Engineer: The target is a DUF2283 domain-containing protein from Clostridia, or possibly one domain of it: MRLRYYDKHGAEIQVGMLLRHDDGAIERVLEGVNSNGDITLGFEASASEIYPLSEFNLREWEIAAE

The starting nanobody, numbered sequentially along its chain: QVKLEESGGGSVQTGGSLRLTCAASGRLVHLFGMGWFRQAPGKEREFVSGISYNGGSTGYADSVKGRFTISRDNAKNTVDLQMNSLKPEDTAIYYCAADPRSSVIRSESEVRYWGQGTQVTVSS

In silico complex, binder last:
Amino acid sequence: MRLRYYDKHGAEIQVGMLLRHDDGAIERVLEGVNSNGDITLGFEASASEIYPLSEFNLREWEIAAE
Amino acid sequence: QVKLEESGGGSVQTGGSLRLTCAASGRLVHLFGMGWFRQAPGKEREFVSGISYNGGSTGYADSVKGRFTISRDNAKNTVDLQMNSLKPEDTAIYYCAADPRSSVIRSESEVRYWGQGTQVTVSS
Repeated sequence: MRLRYYDKHGAEIQVGMLLRHDDGAIERVLEGVNSNGDITLGFEASASEIYPLSEFNLREWEIAAE
Repeated sequence: QVKLEESGGGSVQTGGSLRLTCAASGRLVHLFGMGWFRQAPGKEREFVSGISYNGGSTGYADSVKGRFTISRDNAKNTVDLQMNSLKPEDTAIYYCAADPRSSVIRSESEVRYWGQGTQVTVSS
């Protein structure tokens, strides 16, 4: 079962969405594999790695319009 | 890959000053909460200071308040610890710490990435 994640306004985050940080950074939500081998959502860390969303304080991020 | 590299350690007399710098590299590191911990011989690693991603919030251990100042420069991806009025009890290995949670790091359990450490020695 995959965990659900919500932005600062309580809107559900989906793969492919853009998120904006309070500092202005914009990142696309990707699907990837965490250290436990589970599929999860995250931001790009490198070409083949993500930072899982569980590592971030999502109260600092909001879904952004394209 | 997140990488943290400390510099500025060394030996100084009681009452002296040192400035430590942590250089961070990796995607999104400018959004990470960052801080400093230290470990004296025979003791557990302890929190020294933390700073939020934008520098808007800082925290200090009681033992260093008023003597140490944390700051960051996101253009250079560095975090500095200015240490003034140094005492022999400040002697320790100082570690840079970082976490993708953008708020102030206050405990070891909140740290995702560690630097290698730099030695600070304060002689009487």

Analyst: Every structure and binding outcome here is computed, and none is measured.

Engineer: What does the first mutant, R112P in the binder's CDR3, do?

Analyst: It is predicted to be advantageous and becomes the incumbent. Arginine forms a salt bridge with target E55, while proline only packs against it. Elsewhere, binder R101 gains contact with target F56, and binder Y113 with target Y51. A stiffer loop may position these neighbors well enough to outweigh the lost bridge.

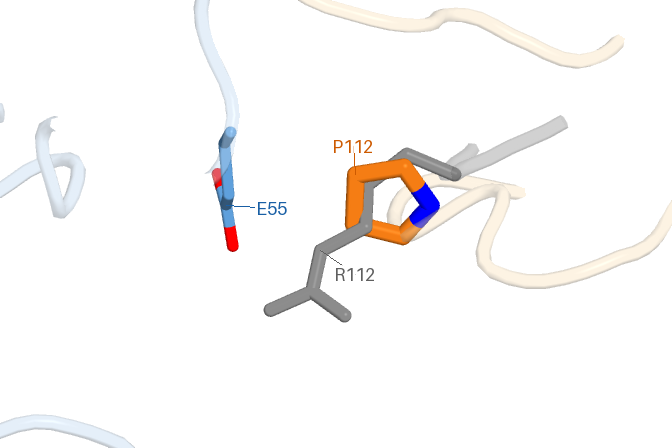
R112P beside target E55, with the old side chain gray, the new one orange and target residues blue. Only one of the repeated predictions is pictured each time, with dashes for its possible hydrogen bonds; the description keeps to bonds found in a majority of the models.

Engineer: With P112 in place, what about P100K in the same loop?

Analyst: The predicted effect is negative. Proline rests against target E55 and F56. Lysine keeps both, reaches target Y51 and adds a salt bridge to E55, but binder F32, R101 and P112 each lose a contact. The bridge apparently cannot pay for the disturbed packing.

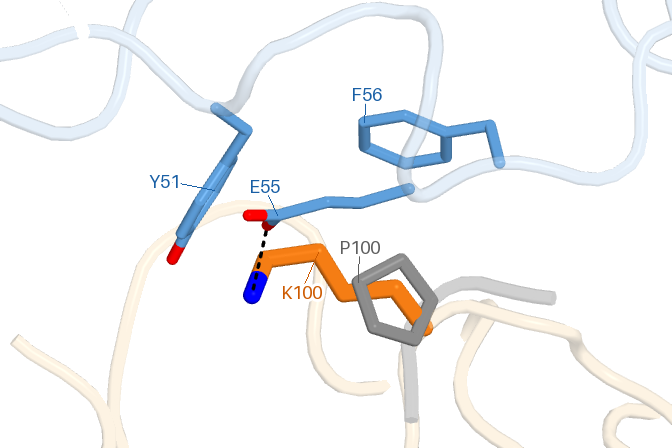
P100K with target Y51, E55 and F56.

Engineer: How does R27Y fare in CDR1?

Analyst: It is expected to hurt badly. Arginine makes a salt bridge with target E27, hydrogen-bonds to the backbone of E44 and packs against E44 and A45, while its own backbone bonds to target Y51. With tyrosine, no reliable complex emerges. A neutral ring probably cannot replace a flexible cation on these acidic strands.

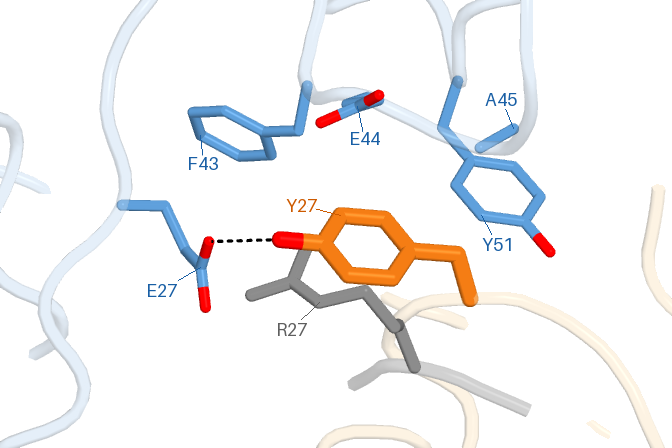
R27Y with target E27, F43, E44, A45 and Y51.

Engineer: And F32L, also in CDR1?

Analyst: That swap is predicted to be severely damaging. Phenylalanine lies against target Y51, and leucine leaves the binder without a convincing placement. Both are hydrophobic, so the ring's size or flat face may be what matters.

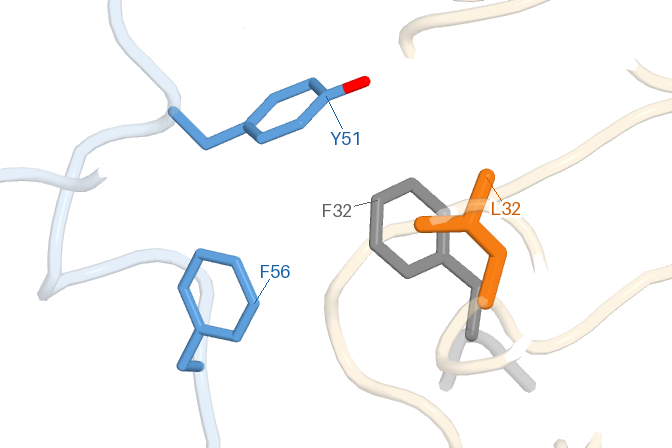
F32L with target Y51 and F56.

Engineer: What happens next door with L31G?

Analyst: The predicted effect is strongly negative. Leucine nestles against target H21, D23 and W61, whereas the glycine mutant has no dependable binding geometry. Removing the side chain likely leaves a gap and loosens the loop.

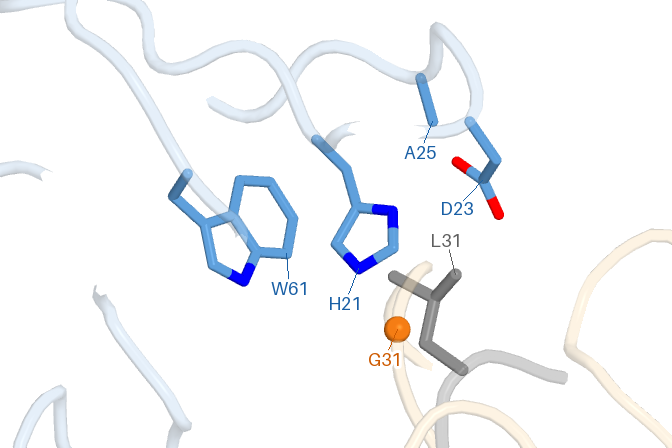
L31G with target H21, D23, A25 and W61.

Engineer: Back in CDR3, what comes of S102K?

Analyst: Expect it to hurt a great deal. Serine hydrogen-bonds to target E60. Lysine could in principle pair with that glutamate, yet the modelled complex becomes too uncertain to interpret. The site may only have room for a short side chain.

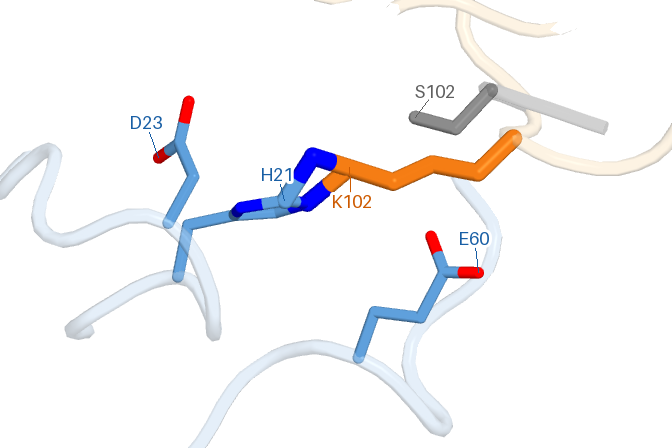
S102K with target H21, D23 and E60.

Engineer: How does P100Q compare with the incumbent?

Analyst: It is predicted to be damaging. Glutamine preserves proline's contacts with target E55 and F56, but binder P112 leaves E55, and binder Y113 loses both its packing on target Y51 and a hydrogen bond to E55. As with lysine, the losses fall on other residues, suggesting that proline shapes the loop for them.

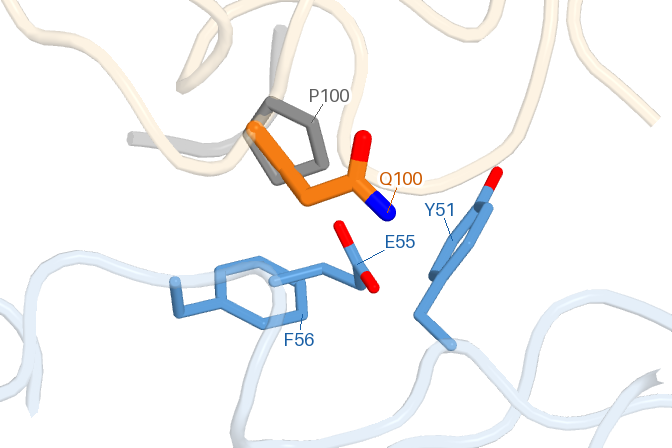
P100Q with target Y51, E55 and F56.

Engineer: What about L31D?

Analyst: The prediction is sharply negative. Leucine's packing against target H21, D23 and W61 gives way to no trustworthy pose. Aspartate would bring a negative charge close to D23, but since glycine also fares poorly, the shared problem is probably the missing hydrophobic bulk.

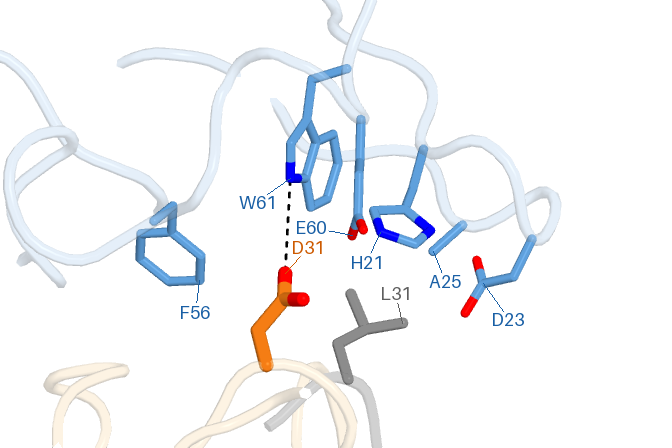
L31D with target H21, D23, A25, F56, E60 and W61.

Engineer: What does tryptophan do in R27W?

Analyst: It is predicted to be highly damaging. As with tyrosine, no clear docking arrangement remains. Tryptophan can donate a hydrogen bond, but it cannot reproduce the salt bridge to target E27, and its rigid rings may fit poorly beside target E44 and A45.

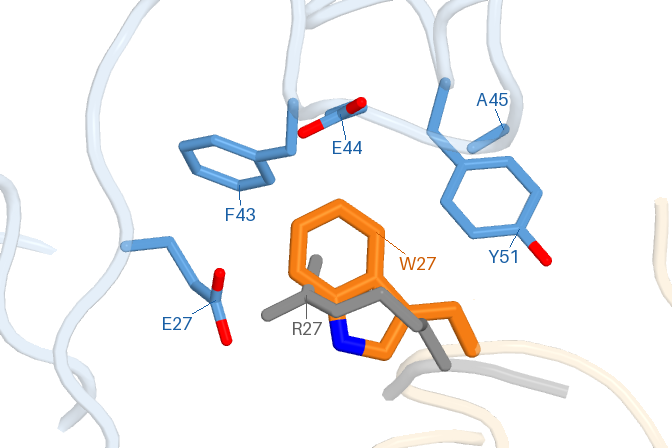
R27W with target E27, F43, E44, A45 and Y51.

Engineer: And S103D in CDR3?

Analyst: This swap is expected to help, and it joins R112P in the incumbent. Serine has no consistent contact with the target, and aspartate merely grazes target E60. However, binder S102 gains a hydrogen bond from its backbone to E60. The benefit is plausibly indirect, through loop shape, since two acids would not attract each other.

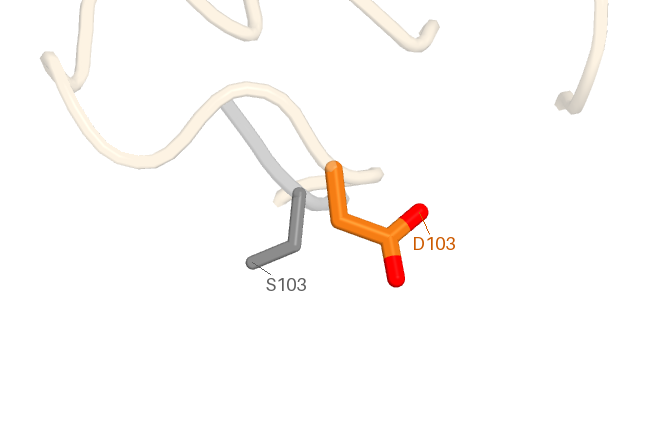
S103D, with no target residue near enough to be drawn.

Engineer: On that background, how does L28R in CDR1 do?

Analyst: Its predicted effect is heavily negative. Leucine packs against target E27, F43 and Y51, while arginine yields no credible complex. Despite the nearby glutamate, this partly aromatic patch seems to suit a compact hydrophobic side chain.

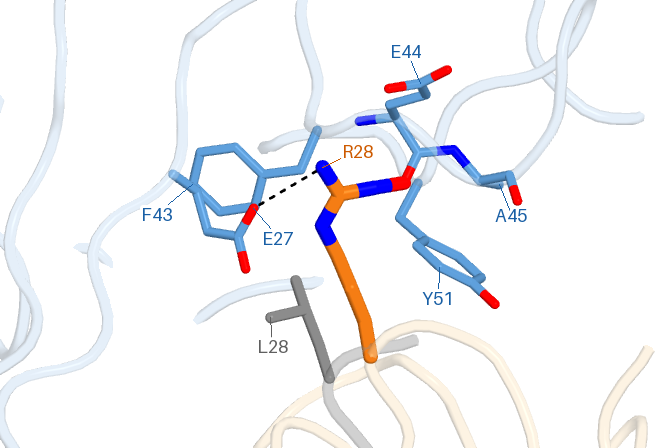
L28R with target E27, F43, E44, A45 and Y51.

Engineer: Moving to CDR2, what about Y53W?

Analyst: It is expected to hurt considerably. Either ring packs against target D23, but with tryptophan, binder S102 loses its hydrogen bond to target H21 and the one from its backbone to target E60. The larger ring may nudge CDR3 out of position.

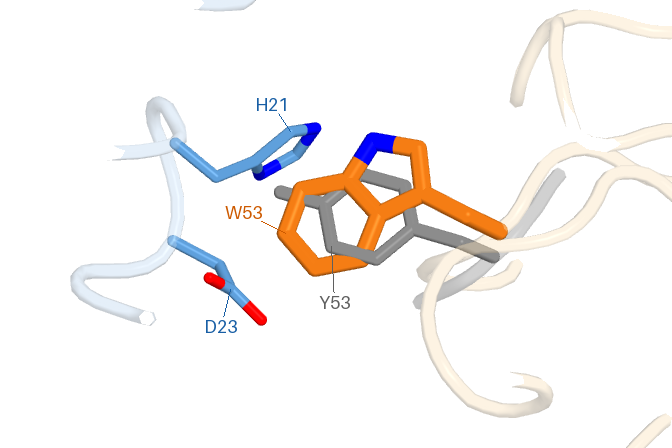
Y53W with target H21 and D23.

Engineer: What is the outcome for S102F?

Analyst: It is predicted to be very damaging. Serine hydrogen-bonds to target H21 and E60, whereas phenylalanine keeps no stable contact. Binder R101 also shifts from target F56 and N57 to E55, packing there and forming a bond between backbones. Together with lysine, this points to a need for a small polar residue.

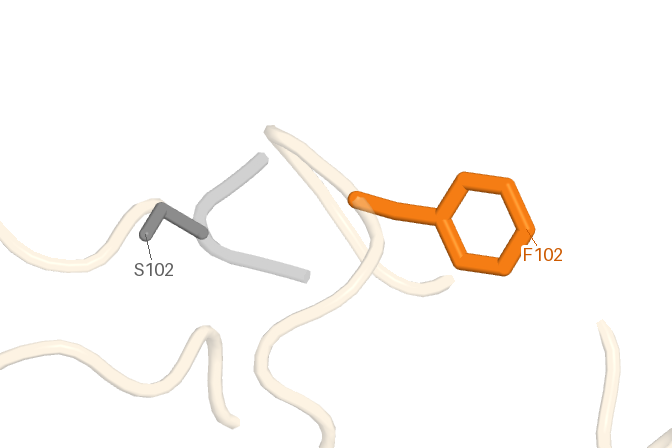
S102F, with the old binder overlaid on the new pose and no target residue near enough to be drawn.

Engineer: And R27N?

Analyst: The predicted effect is negative, though milder than with the aromatics. Asparagine retains the hydrogen bonds with target E44 and Y51 and the packing on A45, and binder Q1 gains a bond from its backbone to target S46. Gone are the E27 salt bridge, the packing on E44 and two hydrogen bonds from binder S102. A polar side chain seems to do only part of arginine's job.

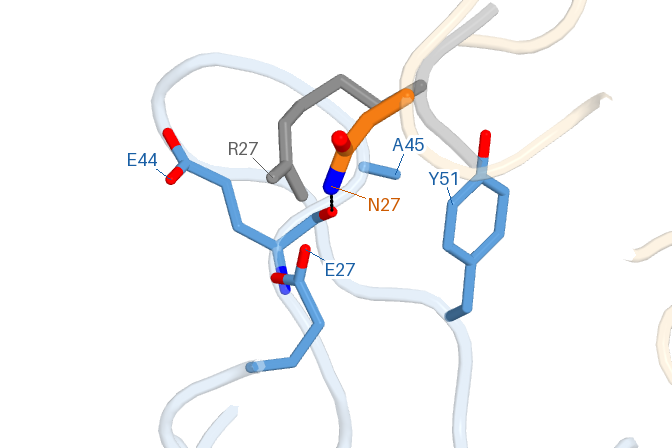
R27N with target E27, E44, A45 and Y51.

Engineer: What does Y53S do?

Analyst: It is expected to hurt, although less than tryptophan. Tyrosine leans on target D23, and serine makes no lasting contact. Tyrosine's size appears to suit this spot, reaching the target loop without crowding its neighbors.

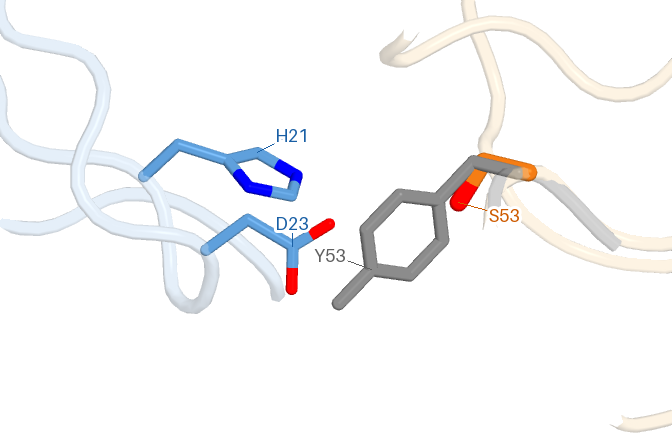
Y53S with target H21 and D23.

Engineer: How about D99S in CDR3?

Analyst: It is predicted to be strongly advantageous and enters the incumbent. Aspartate and serine both only brush target E55, so the contacts do not explain the gain. Relief of repulsion from that glutamate is one possibility.

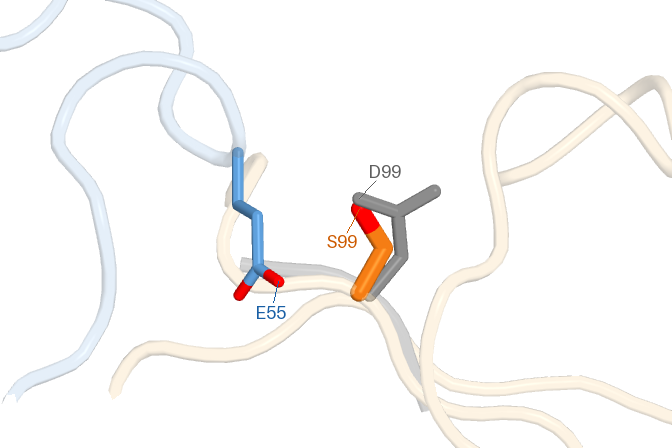
D99S beside target E55.

Engineer: Which design comes out best overall?

Analyst: The one carrying D99S+S103D+R112P, all in CDR3. It is predicted to bind far better than the start, with a confidently modelled interface.

Its sequence is: QVKLEESGGGSVQTGGSLRLTCAASGRLVHLFGMGWFRQAPGKEREFVSGISYNGGSTGYADSVKGRFTISRDNAKNTVDLQMNSLKPEDTAIYYCAASPRSDVIRSESEVPYWGQGTQVTVSS

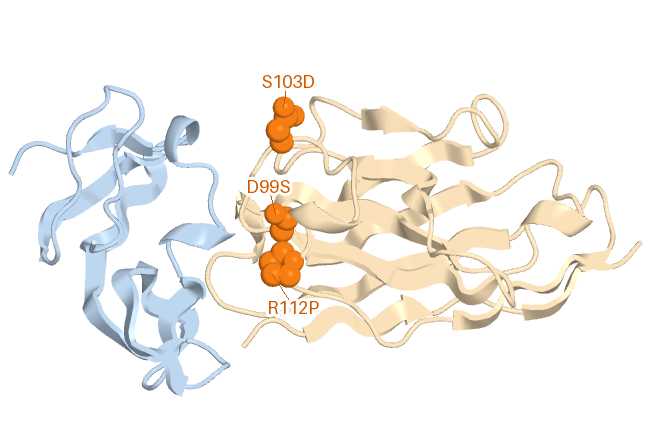
The whole final complex, with the target pale blue, the binder pale orange and side chains that differ from the start as orange spheres.

Engineer: So what does this target want from a binder?

Analyst: In CDR1, the predictions favor arginine at 27 for target E27 and E44, leucine at 28 and phenylalanine at 32 against target Y51, and leucine at 31 against target H21, D23 and W61. In CDR2, they favor tyrosine at 53 beside target D23.

In CDR3, they favor a small hydrogen-bonding serine at 102 for target H21 and E60, and prolines at 100 and 112 against target E55, with binder R101 and Y113 packing alongside. Serine at 99 and aspartate at 103 are preferred despite scarcely touching the target.

They disfavor aromatics at binder position 27, charges in place of the CDR1 leucines, smaller side chains at 31, 32 or 53, and bulkier ones at 53 or 102. Although the target surface is acidic, adding positive charge at 28, 100 or 102 is predicted to hurt, so preserving the fit appears to matter more than adding a salt bridge.